# Mutating a minibinder against a DinB family protein

The target was a DinB family protein from a Chloroflexota bacterium.

Target sequence: MRSMVDHPSVRDRLAAAPAALASAAHAAPQEPPAPGEWTPTEIVRHLIAVEEEVWHRRLGQLQTEEHPRWRWVEPGQWLGAPGATLDDVLATYADLRASTLAILDDLGPDVWVRTGTHDTFGVLDVAGLMTVAADHDDEHLASLRR

Starting binder: MLKNLTPLQEVLYEVLKKVMKEKGEEKILSMSREEAIKFLKEEVPDYGYFPIIVMVDLAERVKEERQ

Predicted starting complex, target first:
């Protein structure tokens, strides 16, 4: 039975996200699906902000703090590189995700068992935190594919 | 009830259910997507664009499950 080998790990989900986002964003209309919704470029700008302000930051806190405490944080859109095209922001996002994966690959075993407490999600270790990140990616992929 | 929700979706579904209970389930489920986005932005203003869109998507799934 091949079921365990065929299920993507959290790391595999995170690694696949840049290509999936690029494909979905290029296939999506460049107009918002409805008034008040984000365009593909805006979605990617948001994902950049979340990568830096949430995922990288929390991974850093697990490395340097005893038991970090987290509130729900939802950044808006990344404000850098005004005028950047969809391809530019996709490349920026891909670079940031590569950095996230590099951080994960460099974590010692002692860090993998450390935890923080999220006001909403409860106790999260590295795997739990990264599962939330992958689920967040999937929500935005679903939005692009609508 | 909706099944196979991620932890993120579960949290936002609880928020959506609370708003639906307080403001009228049929009212919210009958709104267009545009109306629902505008309504939820006003009702739960502490959430940003992304949680609002997730809640709208969940409301649409509830509507589909009832068909």
């Amino acid at each position: 039975m091949r079921s365990m080998v065929d299920h993507p790990s959290v790391r595999d989900r995170l690694a696949a996200a840049p290509a999936a986002l690029a494909s979905a964003a290029h296939a999506a209309p460049q107009e918002p699906p409805a008034p008040g919704e984000w365009t593909p470029t805006e979605i990617v700008r948001h994902l950049i902000a979340v990568e830096e302000e949430v995922w990288h930051r929390r991974l850093g806190q697990l490395q340097t703090e005893e038991h970090p405490r987290w509130r729900w944080v939802e950044p808006g859109q990344w404000l850098g590189a005004p005028g950047a095209t969809l391809d530019d922001v996709l490349a920026t996002y891909a670079d940031l995700r590569a950095s996230t994966l590099a951080i994960l690959d460099d974590l010692g075993p002692d860090v993998w068992v450390r935890t923080g407490t999220h006001d909403t999600f409860g106790v999260l270790d590295v795997a739990g935190l990264m599962t939330v990140a992958a689920d967040h990616d999937d929500e935005h992929l679903a939005s692009l594919r609508r | 009830m909706l099944k196979n929700l991620t932890p993120l979706q579960e949290v936002l579904y609880e928020v959506l259910k609370k708003v639906m209970k307080e403001k009228g389930e049929e009212k919210i489920l009958s709104m267009s997507r545009e109306e629902a986005i505008k309504f939820l932005k006003e009702e739960v203003p502490d959430y940003g664009y992304f949680p609002i869109i997730v809640m709208v998507d969940l409301a649409e799934r509830v509507k589909e499950e009832r068909q």

None of these binders was made or tested, so all structures and binding effects are predictions.

## Trial 1: Glu34Ala/Asp57Thr

Binder Glu34, in helix 3, rested against target Pro35. Asp57, in helix 4, formed a salt bridge with target Arg146 but also sat near the like-charged Glu139.

With both mutations introduced, the predicted verdict was improved binding, and this variant became the parent sequence, the base for further mutations. Ala34 still touched Pro35, while Thr57 made no lasting contact. Shedding negative charge near an acidic surface may have helped, though neither mutation was tried alone.

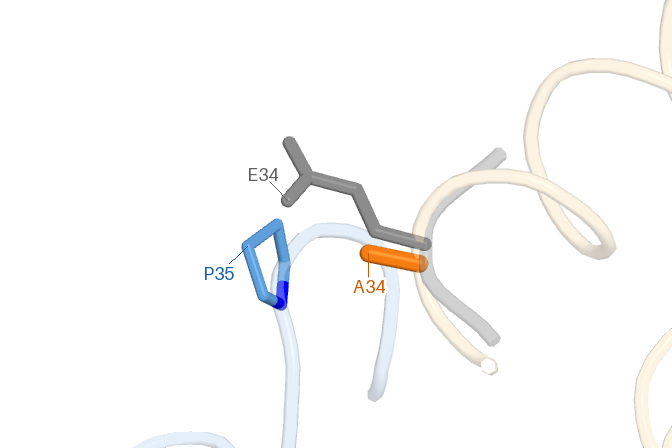
Glu34Ala beside target Pro35, with the old side chain gray, the new one orange and target residues blue. Throughout, dashed lines are the polar contacts of just the one model drawn; only those that persist from model to model count as bonds in the text.

## Trial 2: Tyr49Arg

Tyr49, in helix 4, lay against target Glu37 and Trp38 and hydrogen-bonded to the Trp38 backbone.

Tyr49Arg was flagged as probably binding more loosely than the parent sequence and was dropped. The variant could not be placed reliably on the target, so the structure offered no explanation.

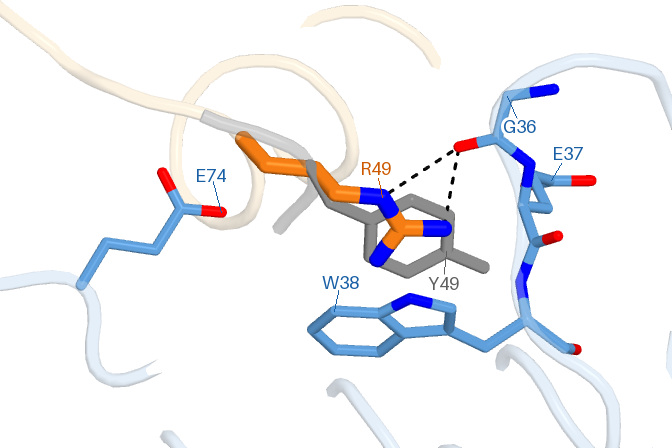
Tyr49Arg with target Gly36, Glu37, Trp38 and Glu74.

## Trial 3: Pro7Arg

Pro7, at the start of helix 1, touched target Phe121.

Benchmarked against the parent sequence, Pro7Arg ranked higher for predicted binding and was kept. Arg7 held the Phe121 contact, and binder Val11 regained a contact with that ring lost in trial 1. Replacing the rigid proline may have let the helix settle more comfortably.

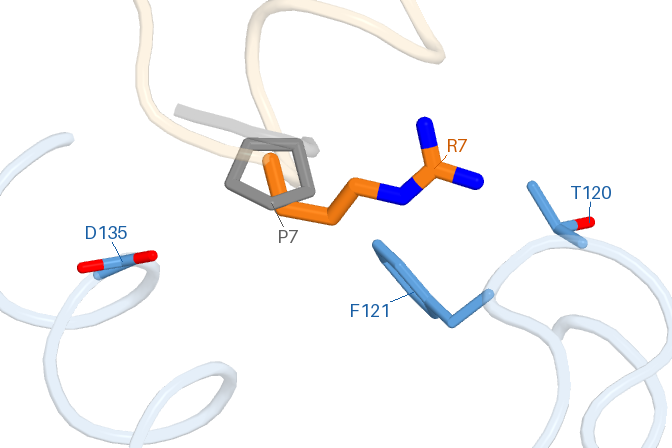
Pro7Arg with target Thr120, Phe121 and Asp135.

## Trial 4: Gln9Met

Gln9, in helix 1, leaned on target Glu139 and hydrogen-bonded to it.

The sequence containing Gln9Met was predicted to bind far more loosely and was discarded. No trustworthy pose emerged. Methionine is similar in size but cannot donate a hydrogen bond, suggesting that Glu139 needed a polar partner here.

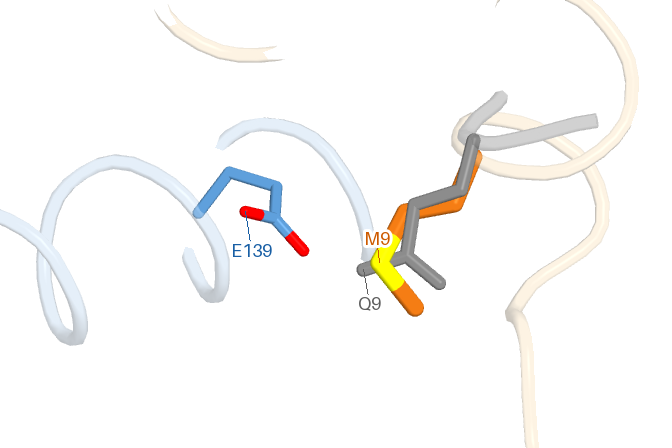
Gln9Met beside target Glu139.

## Trial 5: Val11Ala

Val11, in helix 1, sat against target Thr120 and Phe121.

Once alanine was introduced, modelled binding improved, and the mutation joined the parent sequence. Ala11 kept both contacts. Binder Arg7 now reached target Val132 and hydrogen-bonded to the Val123 backbone, while its own backbone NH, which proline lacks, could pair with Asp135. Binder Leu8 and Arg33 gave up some contacts, but the smaller side chain probably let helix 1 seat more closely.

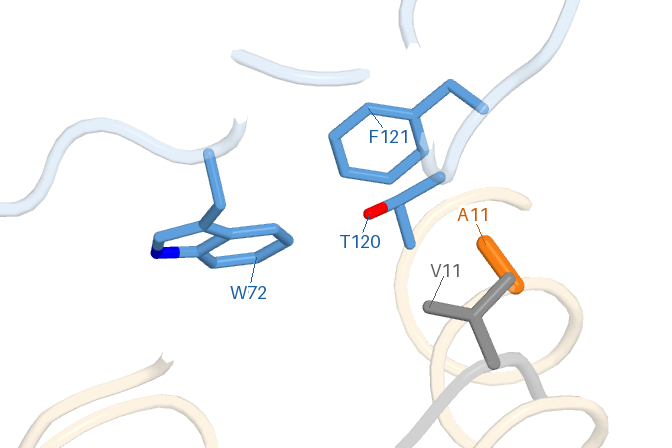
Val11Ala with target Trp72, Thr120 and Phe121.

## Trial 6: Thr6Asn

Thr6, in the loop just before helix 1, touched target Asp135.

Thr6Asn came out as a probably weaker binder and was not kept. Asn6 still touched Asp135, so the contacts did not explain the loss. Threonine's branched shape may have suited this tight approach better.

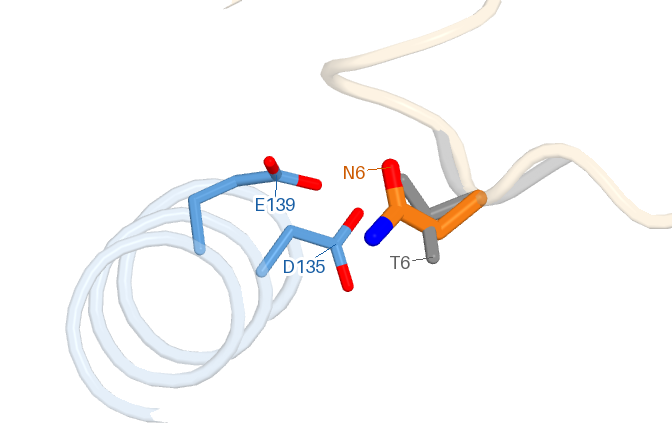
Thr6Asn with target Asp135 and Glu139.

## Trial 7: Arg7Tyr/Phe50Thr

Arg7 engaged target Val123, Val132 and Asp135. Phe50, in helix 4, nestled among target Trp72, His136, Glu139 and His140.

The pair ranked about level with the parent sequence for predicted binding, so the parent stayed. Tyr7 kept the Val132 and Asp135 contacts, added packing on Phe121 and Leu124, and hydrogen-bonded to the backbone of Phe121 instead of Val123. Thr50 lost Trp72 and Glu139 but hydrogen-bonded to target His46, Glu74 and His140. Both mutations may have been neutral, or one may have offset the other.

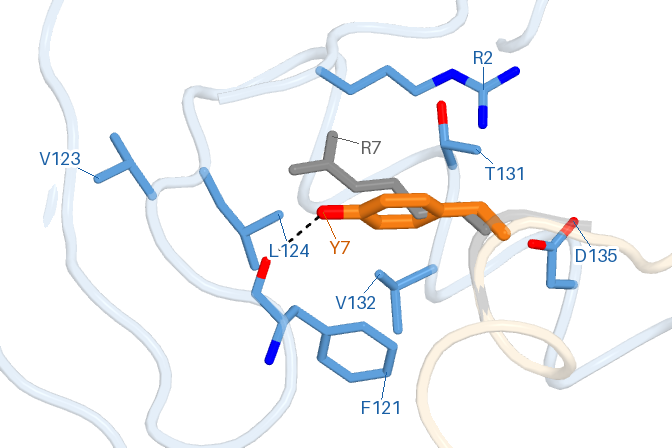
Arg7Tyr with target residues including Phe121, Val123, Leu124, Val132 and Asp135.

## Trial 8: Phe50His/Val54Asn

Phe50 occupied its site beside target Trp72, His136 and His140, and Val54, a helical turn away, rested on Glu139.

The sequence with both mutations bound much more loosely in the prediction and was rejected. Its placement was uncertain. Making neighboring nonpolar residues polar may have weakened their shared packing, but their effects could not be separated.

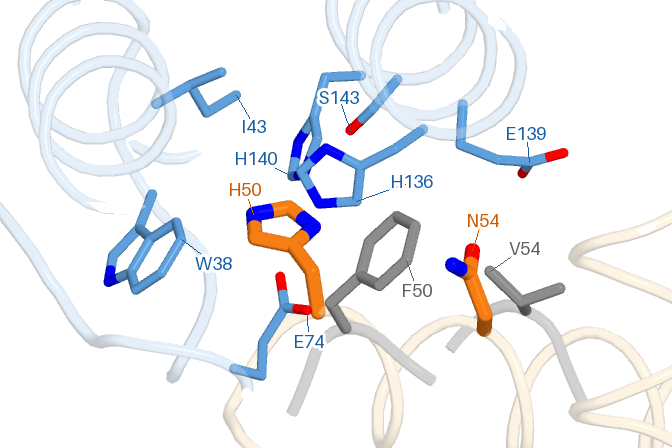
Phe50His/Val54Asn with target residues including Glu74, His136, Glu139 and His140.

## Trial 9: Thr6Ser/Leu8Thr

Thr6 touched target Asp135. Leu8, in helix 1, packed against Phe121, Asp135 and His136, and its backbone hydrogen-bonded to Asp135.

With these mutations, the computed verdict was severely impaired binding, and neither was kept. Ser6 only grazed Asp135, and Thr8 lost His136 and the hydrogen bond. Binder Arg7 also lost its Asp135 bond and Val132 contact. The smaller side chains apparently loosened the start of helix 1, despite some new contacts elsewhere.

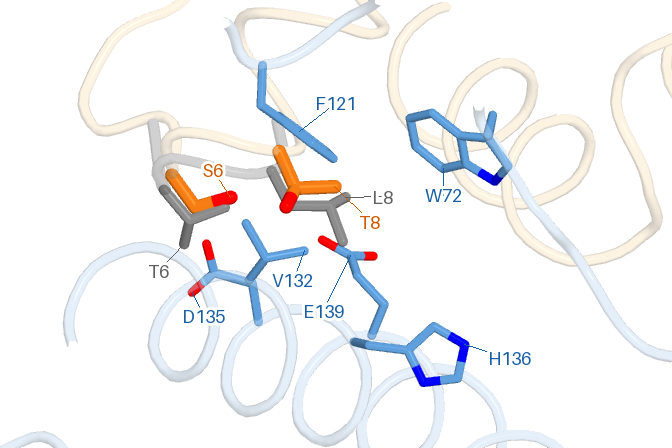
Thr6Ser/Leu8Thr with target residues including Phe121, Val132, Asp135 and His136.

## Trial 10: Ala11Asn/Tyr49Ile

Ala11 sat against target Thr120 and Phe121, and Tyr49 against Glu37 and Trp38.

This pair was flagged as probably far looser in binding, leaving the parent sequence unchanged. There was no dependable pose to inspect. Asparagine may have crowded a spot where alanine had beaten valine, though losing the tyrosine could also have been responsible.

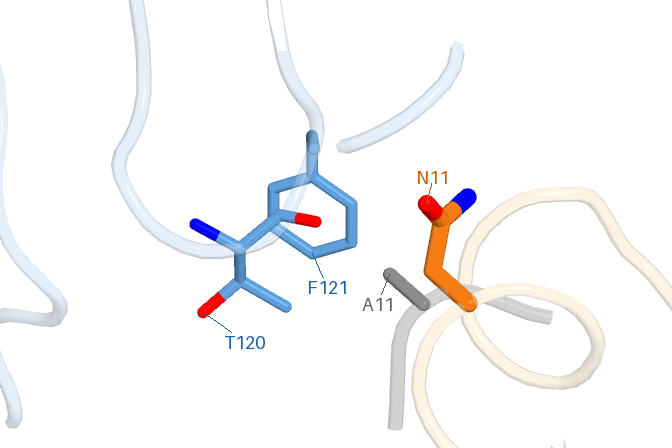
Ala11Asn with target Thr120 and Phe121.

## Trial 11: Asp46Glu/Tyr49Arg

Asp46, in the loop before helix 4, had no stable target contact. Tyr49 still lay against target Glu37 and Trp38.

Compared with the parent sequence, this variant ranked higher for predicted binding, and both mutations were carried forward. Glu46 brushed target Trp72, and Arg49 hydrogen-bonded to the Gly36 backbone, bringing positive charge to an acidic loop.

Tyr49Arg alone had lost in trial 2. The difference could have come from Glu46 or from the helix 1 mutations adopted in between.

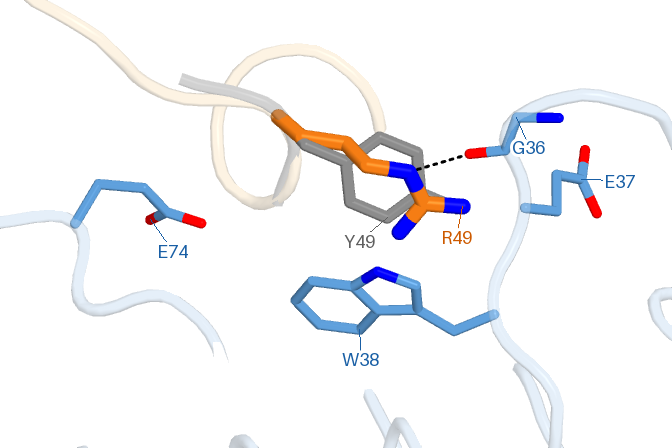
Tyr49Arg with target Gly36, Glu37, Trp38 and Glu74.

## Trial 12: Leu12Met

Leu12, in helix 1, packed against target Trp72.

The sequence containing Leu12Met was expected to bind more loosely and was set aside. Met12 touched the same ring, so the contacts gave no clear reason. Branched leucine may simply have fitted better than flexible methionine.

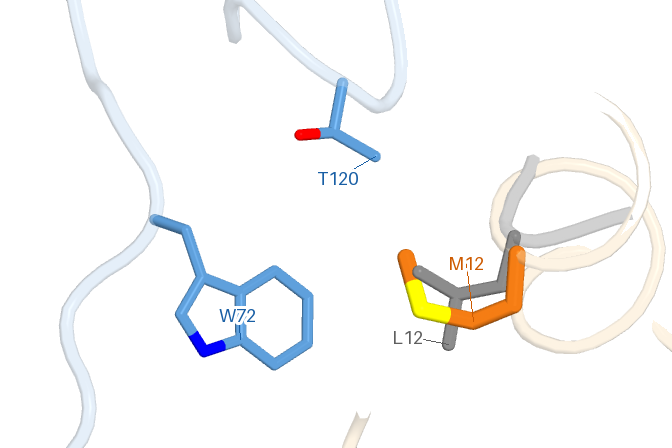
Leu12Met with target Trp72 and Thr120.

## Trial 13: Phe50Thr/Val54Tyr

Phe50 contacted target Trp72, His136, Glu139 and His140, while Val54 touched Glu139.

When both were replaced, predicted binding fell sharply, and the parent sequence was retained. Thr50 hydrogen-bonded to Glu74 but lost Trp72, and Tyr54 reached over to hydrogen-bond with His136 and His140. The extra hydrogen bonds did not translate into a gain. Since Thr50 had been tolerated alongside Tyr7, suspicion fell on the bulky Tyr54, although no variant isolated it.

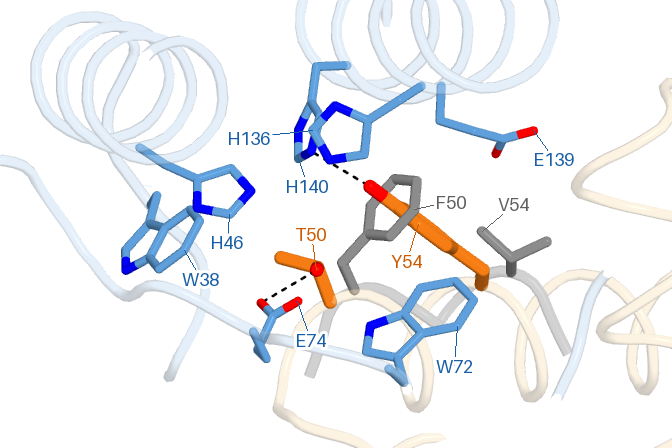
Phe50Thr/Val54Tyr with target residues including Trp72, Glu74, His136, Glu139 and His140.

## Trial 14: Glu46Gln/Phe50Ile

Binder Glu46 only skimmed target Trp72, whereas Phe50 spanned Trp72, His136, Glu139 and His140.

The variant was flagged as probably indistinguishable in binding from the parent sequence, which stayed. Gln46 lightly touched Trp72 and Glu74. Ile50 kept only Glu139 and His140, while binder Leu8 picked up Trp72, perhaps compensating. In this combination, neither the charge at 46 nor the ring at 50 appeared essential.

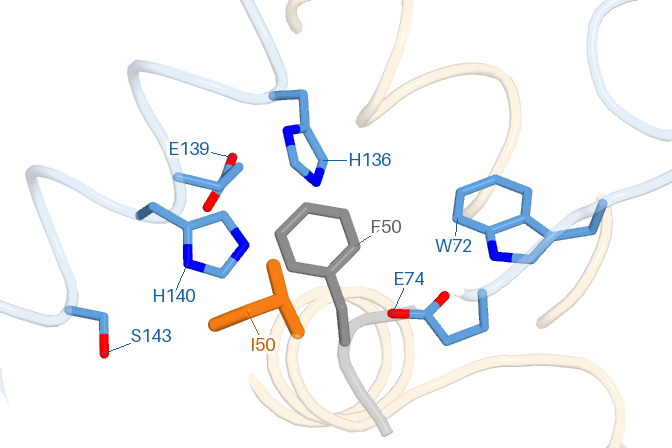
Phe50Ile with target residues including Trp72, His136, Glu139 and His140.

## Trial 15: Tyr47Ser

Tyr47, in the loop before helix 4, lay against target Trp72 and Thr120 and hydrogen-bonded to Thr120.

Benchmarked against the parent sequence, Tyr47Ser ranked lower for modelled binding and was dropped. Ser47 made no persistent contact. Serine kept a hydroxyl, but was probably too short to replace the ring's packing.

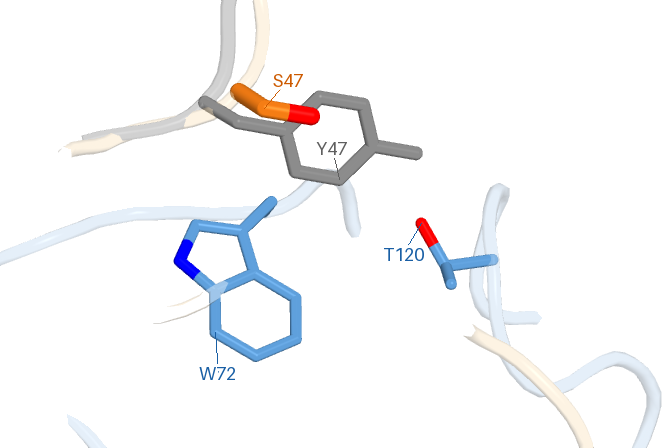
Tyr47Ser with target Trp72 and Thr120.

## Trial 16: Ala11Leu

Ala11 fitted against target Thr120 and Phe121.

The sequence containing Ala11Leu was computed to bind far more loosely and was discarded. It gave no reliable pose. Valine, asparagine (in a pair) and now leucine had all trailed alanine, which pointed to a shortage of room regardless of polarity.

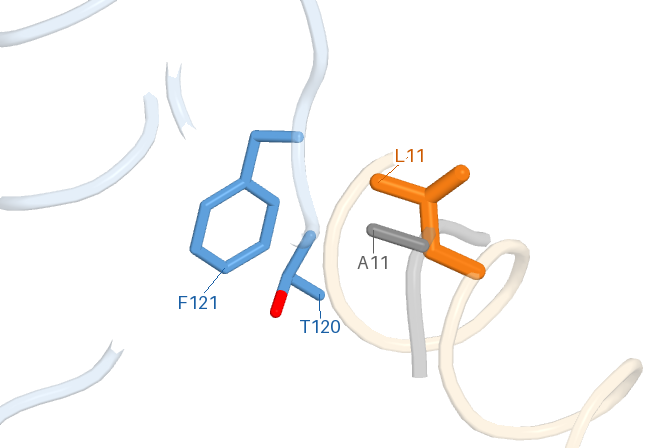
Ala11Leu with target Thr120 and Phe121.

## Trial 17: Pro51Gly

Pro51, early in helix 4, touched target Trp72.

With glycine introduced, the predicted verdict was better binding, and the mutation entered the parent sequence. Gly51 gave up Trp72 but made a backbone hydrogen bond to target Glu74. Removing the proline ring exposed an NH near the helix's amino end, a natural place for a carboxylate to dock, which likely explained the gain.

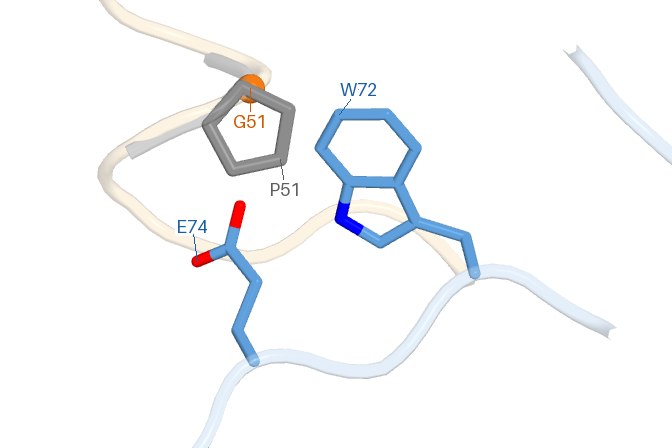
Pro51Gly with target Trp72 and Glu74.

## Trial 18: Thr6Phe

Thr6 still rested on target Asp135.

Thr6Phe was flagged as a probably much weaker binder and was rejected. The binder adopted a different pose, with Phe6 against target Gly36 and Trp38 and a backbone-to-backbone hydrogen bond to Gly36. The ring presumably did not fit beside Asp135, so these contacts came at the expense of the original arrangement.

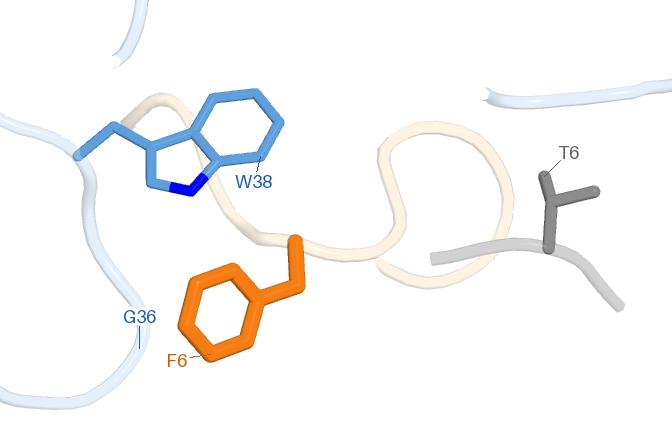
Thr6Phe with target Gly36 and Trp38, showing the old binder laid onto the new pose.

## Trial 19: Tyr47Phe/Arg49Lys

Tyr47 packed against target Trp72 and Thr120, hydrogen-bonding to the latter. Arg49 by now formed a salt bridge with Glu37 and a backbone hydrogen bond to Glu74.

The pair ranked about equally with the parent sequence for predicted binding and was not adopted. Phe47 preserved the packing without the hydrogen bond. Lys49 kept the Glu74 bond and traded the salt bridge for a hydrogen bond to the Gly36 backbone. Taken with Tyr47Ser, this suggested that the ring at 47 mattered more than its hydroxyl.

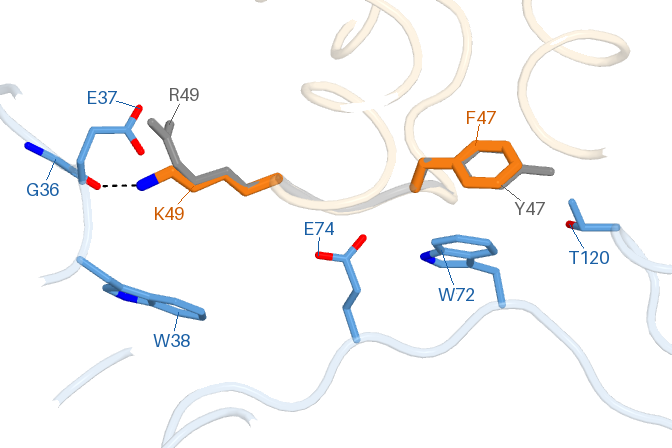
Tyr47Phe/Arg49Lys with target Gly36, Glu37, Trp38, Trp72, Glu74 and Thr120.

## The resulting design

The best design, from trial 17, carried Pro7Arg/Val11Ala/Glu34Ala/Asp46Glu/Tyr49Arg/Pro51Gly/Asp57Thr. It was predicted to bind far better than the starting binder, with a confidently modelled interface.

Final binder: MLKNLTRLQEALYEVLKKVMKEKGEEKILSMSRAEAIKFLKEEVPEYGRFGIIVMVTLAERVKEERQ

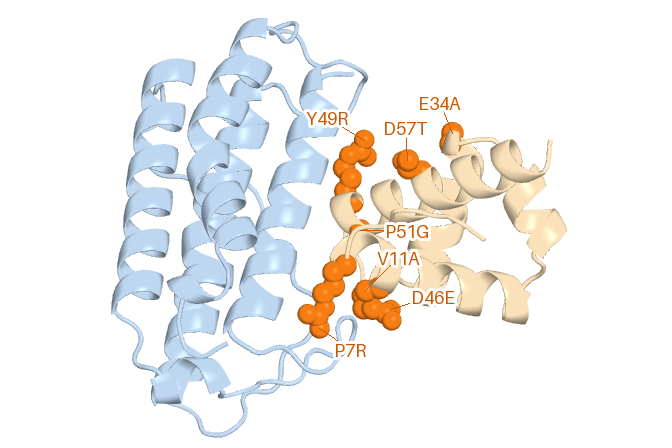
The whole final complex, with the target pale blue, the binder pale orange and side chains that differ from the start as orange spheres.

## What this target wants from a binder

The predictions favored offering backbone NH groups to the target's carboxylates: binder positions 7 and 8 to Asp135, and positions 49 to 51 to Glu74. Replacing proline at either 7 or 51 helped.

Around helix 1, they favored a close fit: threonine at 6, arginine or possibly tyrosine at 7, leucine at 8 and 12, glutamine at 9 for target Glu139, and a small alanine at 11 against Thr120 and Phe121.

Around helix 4, they favored an aromatic ring at 47 against target Trp72 and Thr120, glycine at 51 and a compact valine at 54. Arginine or lysine at 49 suited the loop around target Glu37, though arginine depended on the surrounding sequence. Phe50 packed broadly, yet threonine and isoleucine were tolerated in some combinations.

The predictions argued most strongly against bulk at 6 or 11, losing the hydrogen-bond donor at 9, shrinking 6 and 8 together, and replacing 50 and 54 together with more polar residues.